Engineer: A tryptophan, with an aspartate close by, marks the largely helical site on our target, a polyketide cyclase/dehydrase from Rhynchospora.

The target sequence is: MEQPQMERMEGKVTATVHLATADQAWILLSNFCDFHSWHPGVKICRKESGTLGVPGCIRYCQGPDKEDGIPADWANEELLSFDPTGHAFSYKMMENNMGFGQFTAKFRVVDSKKEGLNEGKGCELEWSFEGEPIKGTTKEALIARLQAGLTGMAKRVDEVFSQVPKAA

The starting nanobody is: QVQLVESGGGLVQAGGTLKLSCAASGSLSSFSLMAWYRQAPGKQRELVASILIYDLTFYADSVKGRFTISKDNAENTLYLRMNSLKPEDTAVYYCKAQGLKSYDNPKYWGQGTQVTVSS

A model of the two together, with the target as the first chain:
Amino acid sequence: MEQPQMERMEGKVTATVHLATADQAWILLSNFCDFHSWHPGVKICRKESGTLGVPGCIRYCQGPDKEDGIPADWANEELLSFDPTGHAFSYKMMENNMGFGQFTAKFRVVDSKKEGLNEGKGCELEWSFEGEPIKGTTKEALIARLQAGLTGMAKRVDEVFSQVPKAA
Amino acid sequence: QVQLVESGGGLVQAGGTLKLSCAASGSLSSFSLMAWYRQAPGKQRELVASILIYDLTFYADSVKGRFTISKDNAENTLYLRMNSLKPEDTAVYYCKAQGLKSYDNPKYWGQGTQVTVSS
Repeated sequence: MEQPQMERMEGKVTATVHLATADQAWILLSNFCDFHSWHPGVKICRKESGTLGVPGCIRYCQGPDKEDGIPADWANEELLSFDPTGHAFSYKMMENNMGFGQFTAKFRVVDSKKEGLNEGKGCELEWSFEGEPIKGTTKEALIARLQAGLTGMAKRVDEVFSQVPKAA
Repeated sequence: QVQLVESGGGLVQAGGTLKLSCAASGSLSSFSLMAWYRQAPGKQRELVASILIYDLTFYADSVKGRFTISKDNAENTLYLRMNSLKPEDTAVYYCKAQGLKSYDNPKYWGQGTQVTVSS
């Protein structure tokens, strides 16, 4: 019996970085275990096992504190691929308290020069996913949360690069 | 609350060298960016050099090749080594740091140190 396609969720969100090149944004955002420095919804991130930048590396991520007696959101995530030339990595969800089952995501930094509006600066961040429906959330809520996080990351990169000397 | 304290300024002849220090009251690894700014009399404060997380460095064109920004994580200190100094480099030099906190990117400033380059 064929399963309905509605059992799988997929989506993609993007955000624009205006003040950094793709190479510069990649250097800042490609440290798999330093996620809390860039994502506004991540309070703690640390390496749990493996080697940074090598598939099989596992990071632990934890969100903001909640009310007393209610645990913060947390997840372990495993790096699946790391492509520094293509400015991309992928990972999968492991143990978590957020209702995720099978879930794979890809992060990519893309050069945005094709529009000409980014005069030697700028890039696009892409965050795509595929997986099973998630307990306790809808596809639309997940996409909105990923978009908000990615937008926050782009804003943080721009904030940092607004404070470097500009090339003449 | 992080405190930044600059030192190492003074009077130097043109062509000379100075090394500025900025001691932080906390770990430098807690910052996404540290920078040196300067302000000459009658001018706006300008960004001279920045060092980002993962040690990426950037310099204003006016100092490129002459100034070097660096840090020492063990001593929690940011440095600016200034070579081939010119009278135009005369200014109060300020240290700045920006925190890594994702919800609030607090900015910290030192009180400044005077650099005077005589011709």

Numbering runs sequentially along each chain, without an antibody scheme. What are we judging by?

Analyst: Every structure and binding outcome here is a computational estimate, and none has been measured. Swaps are always in the nanobody, and each design is built on and compared with the best design so far.

Engineer: What does Y54L+L56P+K101F do, across CDR2 and CDR3?

Analyst: It ranks far lower, with no reliable placement on the target. Tyr54 originally lies against the target's Ile27, Leu28 and Asn31 and hydrogen-bonds to Asp34, which a leucine side chain cannot do. Leu56 also meets Ile27, and Lys101's backbone bonds to target Arg156. Any of the swaps could be responsible.

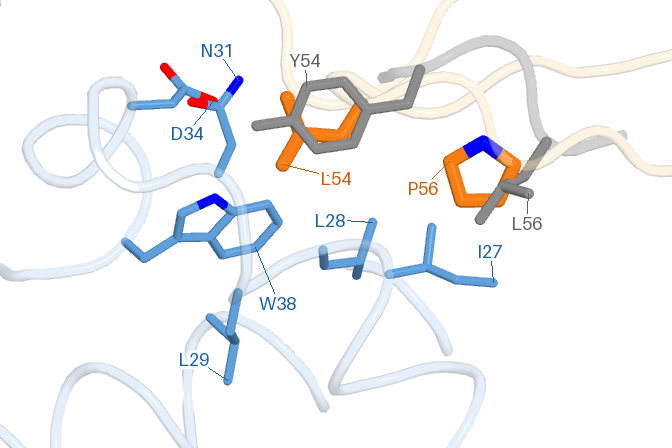
Y54L+L56P near target Ile27, Leu28 and Asp34, with old side chains gray, new ones orange and target residues blue. The close-ups each come from a single predicted structure, whose polar contacts are dashed; only those that persist from model to model count as bonds in the text.

Engineer: And S32L+F58R, in CDR1 and CDR2?

Analyst: The modelled interface deteriorates sharply, leaving no dependable pose. Ser32 only grazes target Val160, but Phe58 rests on the target's Phe161, Val164 and Pro165. A charge may suit that greasy patch poorly, though Leu32 could contribute.

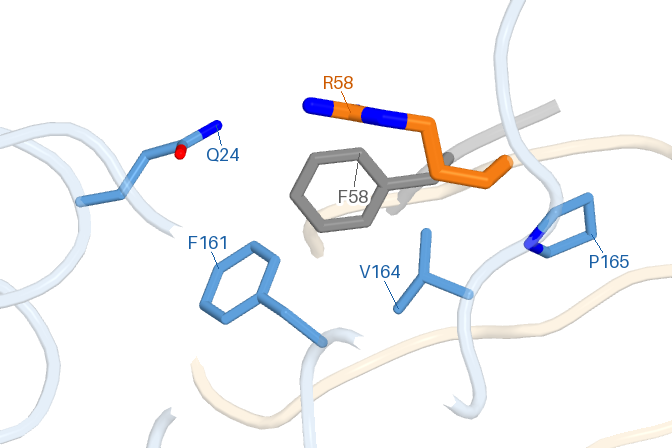
F58R beside target Phe161, Val164 and Pro165.

Engineer: How about L52P+L100F, in CDR2 and CDR3?

Analyst: This ranks much lower, and its position is uncertain. Leu52 normally covers the target's Val160, Phe161 and Val164, while Leu100 skims Ser37 and Arg156. Proline could both shrink that cover and distort the loop.

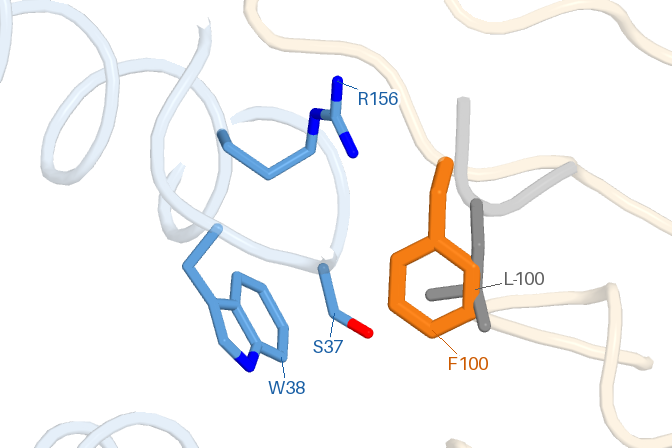
L100F overlaid on the earlier pose, near target Ser37, Trp38 and Arg156.

Engineer: What about L52F with CDR3's N105L, so L52F+N105L?

Analyst: The design ranks far lower and finds no convincing pose. Phenylalanine may crowd the space Leu52 fills, and Leu105 cannot make Asn105's side-chain hydrogen bonds to the target's Arg156 and Glu159.

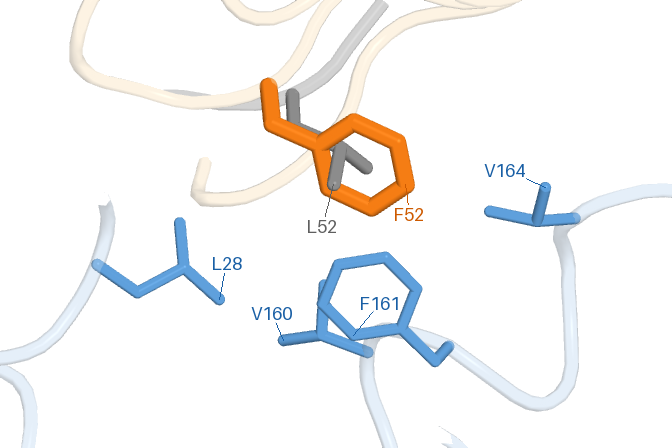
L52F among target Leu28, Val160, Phe161 and Val164.

Engineer: And L52F+K107L, changing a different CDR3 residue?

Analyst: Again the modelled interface deteriorates badly, with no trustworthy placement. Lys107 merely brushes target Gln163, so suspicion falls on the shared Phe52, although it never appears alone.

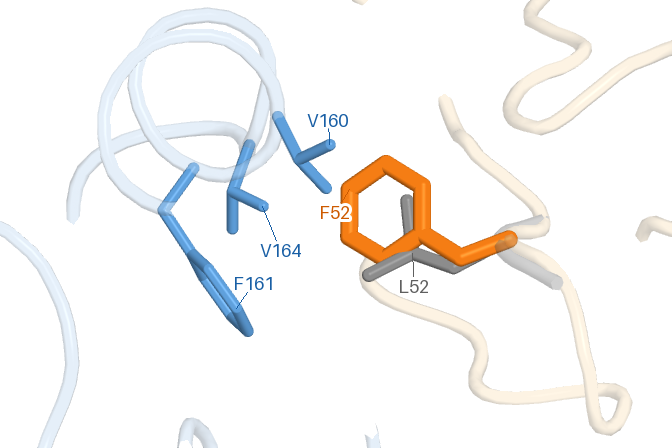
L52F against target Val160, Phe161 and Val164.

Engineer: What comes of I53R+K101R, in CDR2 and CDR3?

Analyst: It ranks higher and becomes the best design so far. Ile53 leans on target Trp38, whereas Arg53 forms a salt bridge with target Asp34. Arg101 gives up the backbone bond to target Arg156 and hardly meets it. The new charge pair is the likelier benefit, but the swaps come together.

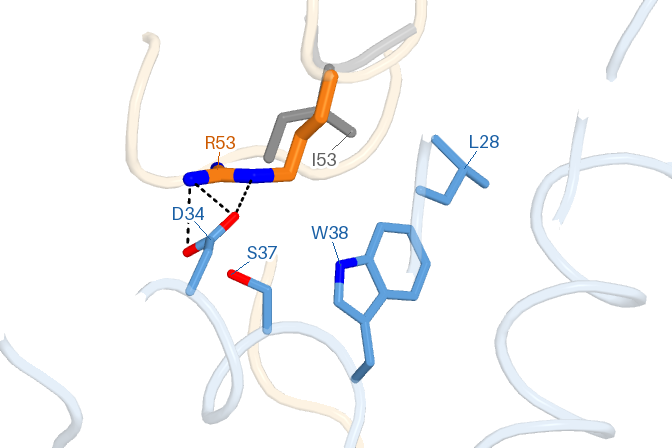
I53R near target Asp34, Ser37 and Trp38.

Engineer: How does Y54F+F58M+Y59V fare, all in CDR2?

Analyst: It ranks far lower. Phe54 stays against the target's Leu28, Asn31 and Asp34, but loses Ile27 and, lacking a hydroxyl, the hydrogen bond to Asp34. Met58 keeps Phe58's partners, and position 59 remains marginal to target Pro165. The nanobody's Leu33 also loses target Val160. The hydroxyl may matter, though it is not isolated.

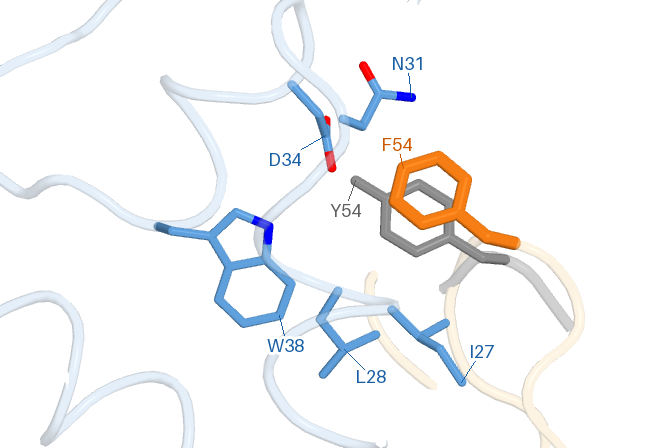
Y54F beside target Ile27, Leu28, Asn31 and Asp34.

Engineer: What of F58W+G99R, in CDR2 and CDR3?

Analyst: The modelled interface deteriorates severely, and no pose is credible. Tryptophan may be too large for Phe58's place on the hydrophobic patch. Gly99 bonds through its backbone to target Arg156, and an arginine there could restrict the loop or repel that positive charge.

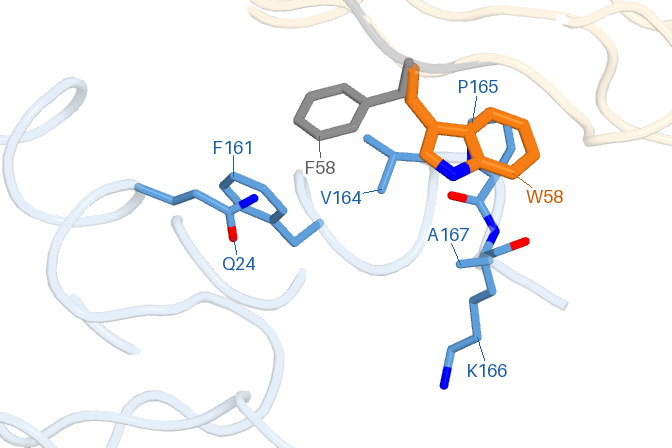
F58W overlaid on the earlier pose, near target Phe161, Val164 and Pro165.

Engineer: And S32N+Y54N+N105P, with a swap in each CDR?

Analyst: That ranks much lower, without a settled pose. In the best design so far, Ser32 hydrogen-bonds to target Arg156, and Asn105 to both Arg156 and Glu159. Proline lacks Asn105's polar side chain, and Asn54 lacks the ring that spans the target's Ile27 and Leu28.

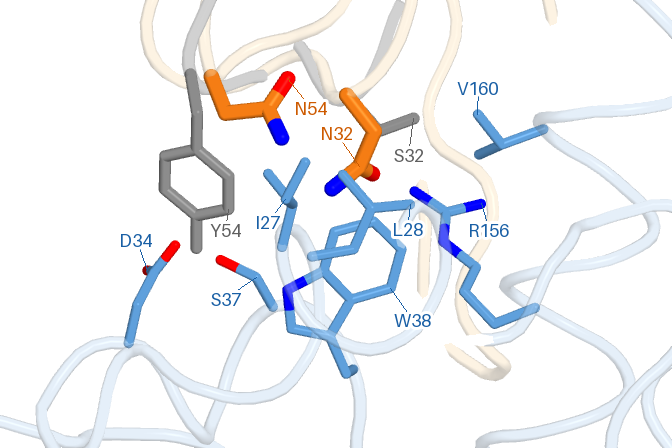
Y54N+S32N overlaid on the earlier pose, near target Ile27, Leu28, Asp34 and Trp38.

Engineer: What happens with S32N+N105K?

Analyst: The modelled interface improves, and both swaps are carried forward. Asn32 trades the bond to target Arg156 for one to the backbone of target Ser37, and nestles against Trp38. The nanobody's Arg53 now meets Trp38 too. Lys105 only skirts Arg156 and Glu159, so Asn105's bonds appear dispensable. The previous design's drop probably owes more to Asn54 or Pro105 than to Asn32.

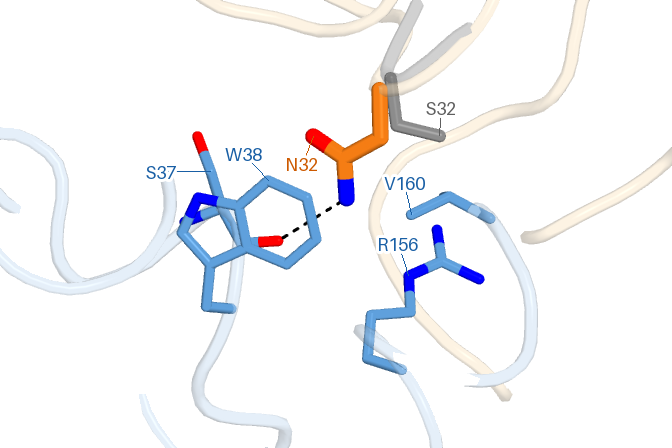
S32N near target Ser37, Trp38 and Arg156.

Engineer: Where does S50P+Y59H land, both in CDR2?

Analyst: It ranks far lower and cannot be placed reliably. Ser50 hydrogen-bonds to the backbone of target Gln163 and sits against Val164, while Tyr59 hardly reaches Pro165. Proline removes the serine's hydroxyl and may disrupt the strand.

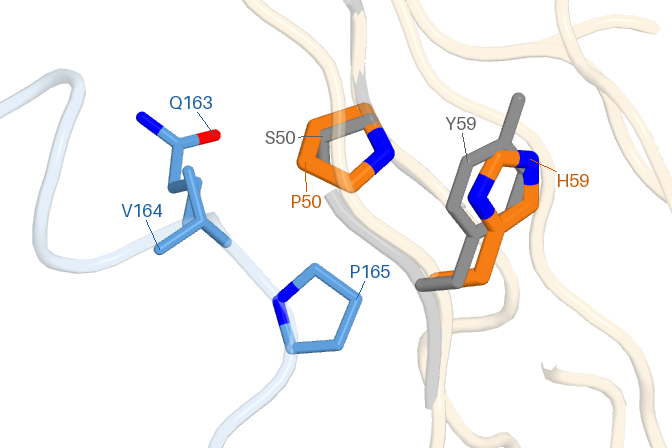
S50P+Y59H overlaid on the earlier pose, beside target Gln163, Val164 and Pro165.

Engineer: And L52G+Y54R, in the same loop?

Analyst: The modelled interface deteriorates greatly, with no clear pose. Glycine strips away Leu52's hydrophobic contact. Arginine replaces Tyr54, which by now hydrogen-bonds to the target's Trp38 as well as Asp34. Proximity to an aspartate apparently does not guarantee that arginine helps, although Gly52 could explain the result by itself.

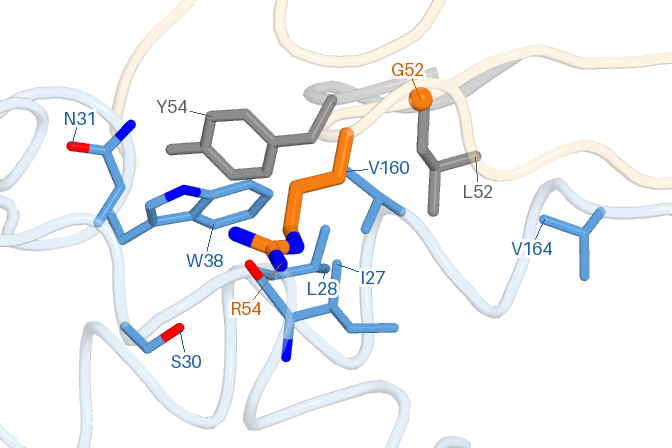
Y54R+L52G overlaid on the earlier pose, near target Ile27, Leu28, Trp38 and Val160.

Engineer: What does Q98L+S102G+Y103G do within CDR3?

Analyst: It ranks higher, giving a new best design so far. Leu98 loses Gln98's hydrogen bonds to the target's Glu159 and Gln163 but still lies against Glu159. Ser102 and Tyr103 contribute little direct contact, and the glycines only graze target Arg156. Their neighbours shift, however: Leu100 moves from target Ser37 onto Arg156, and Arg101 gains a salt bridge with target Asp34 and contact with His36. The glycines may let the loop settle differently, though no swap earns the credit alone.

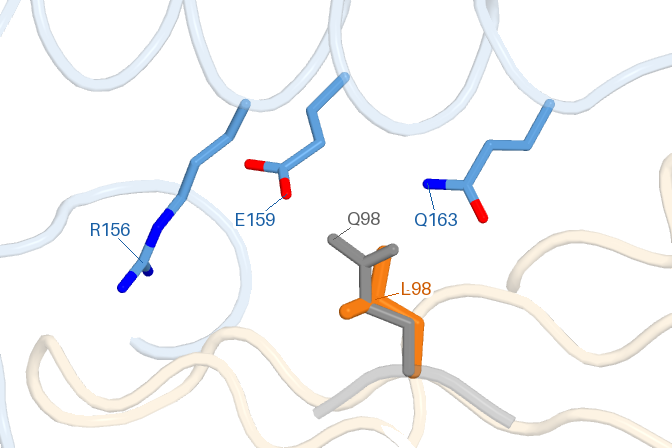
Q98L beside target Arg156, Glu159 and Gln163.

Engineer: How about N32Y+L100Q, in CDR1 and CDR3?

Analyst: This ranks far lower. Tyr32 keeps Asn32's contacts, spreads onto the target's Ser37, Arg156 and Val160, and hydrogen-bonds to Arg156. But Gln100 bonds to Ser37, giving up Leu100's packing and backbone bond with Arg156, and Arg101 loses its links to the target's Asp34 and Ser37. Extra contact in one loop seemingly cannot offset disruption in another.

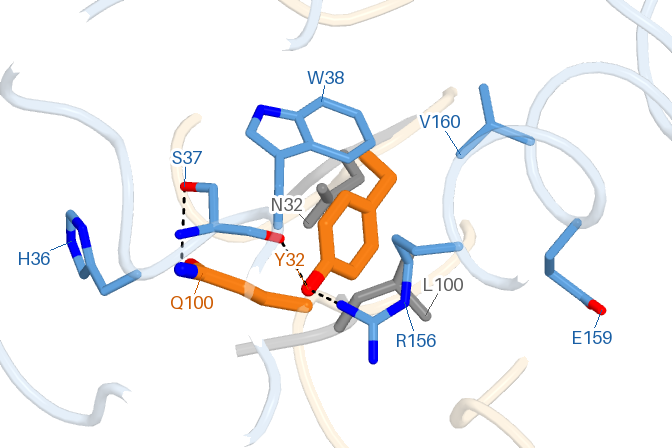
N32Y+L100Q near target Ser37, Trp38, Arg156 and Val160.

Engineer: And F58L+Y59H+G102N, in CDR2 and CDR3?

Analyst: The ranking is essentially unchanged, so these swaps are not kept. Leu58 holds the target's Val164 and Pro165 but loses Phe161, while the nanobody's Leu52 gains target Leu28. His59 stays peripheral, and Asn102 makes no lasting contact. Since His59 is tolerated here, Pro50 looks the likelier problem in S50P+Y59H.

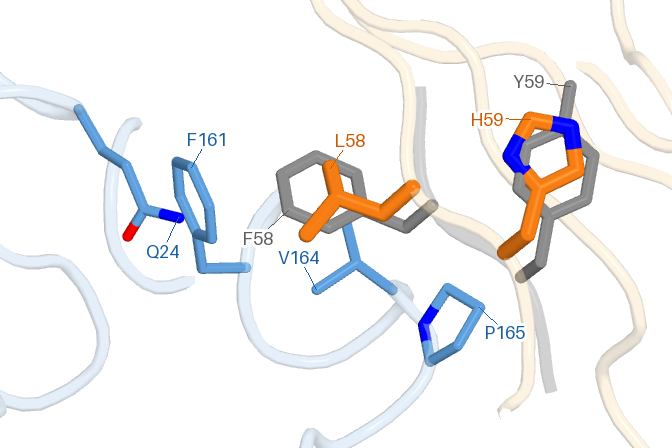
F58L+Y59H near target Phe161, Val164 and Pro165.

Engineer: Which design comes out best overall?

Analyst: The one carrying S32N+I53R+Q98L+K101R+S102G+Y103G+N105K. It ranks far higher than the start, with a confidently predicted interface.

Its sequence is: QVQLVESGGGLVQAGGTLKLSCAASGSLSSFNLMAWYRQAPGKQRELVASILRYDLTFYADSVKGRFTISKDNAENTLYLRMNSLKPEDTAVYYCKALGLRGGDKPKYWGQGTQVTVSS

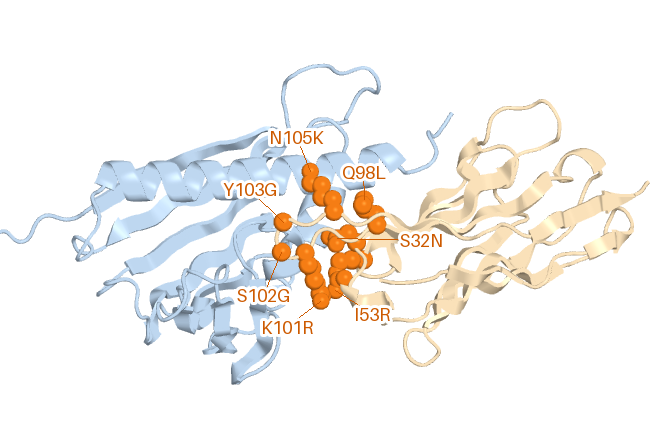
The final complex, with the target pale blue, the nanobody pale orange and side chains that differ from the start as orange spheres.

Engineer: So what does this target want from a binder?

Analyst: The predictions favor hydrophobic cover for the target's Val160, Phe161, Val164 and Pro165, supplied by Leu33, framework Leu47, Leu52 and Phe58, with leucine also tolerated at 58. Ser50 and Lys96 add hydrogen bonds to target Gln163.

Around the target's Asp34, Ser37 and Trp38, they favor Arg53 and Arg101 for salt bridges, a compact polar Asn32, and Tyr54 for both its ring and its hydroxyl. In CDR3, Leu100 rests on target Arg156, and Leu98 and Lys105 meet Glu159, the lysine forming a salt bridge in the final model. Glycines at 102 and 103 accompany that arrangement.

The predictions argue against replacing Leu52 or Tyr54, putting arginine or tryptophan at 58, adding prolines at the interface, or dislodging Arg101 from target Asp34. Each of those cautions is inferred from swaps made in combination.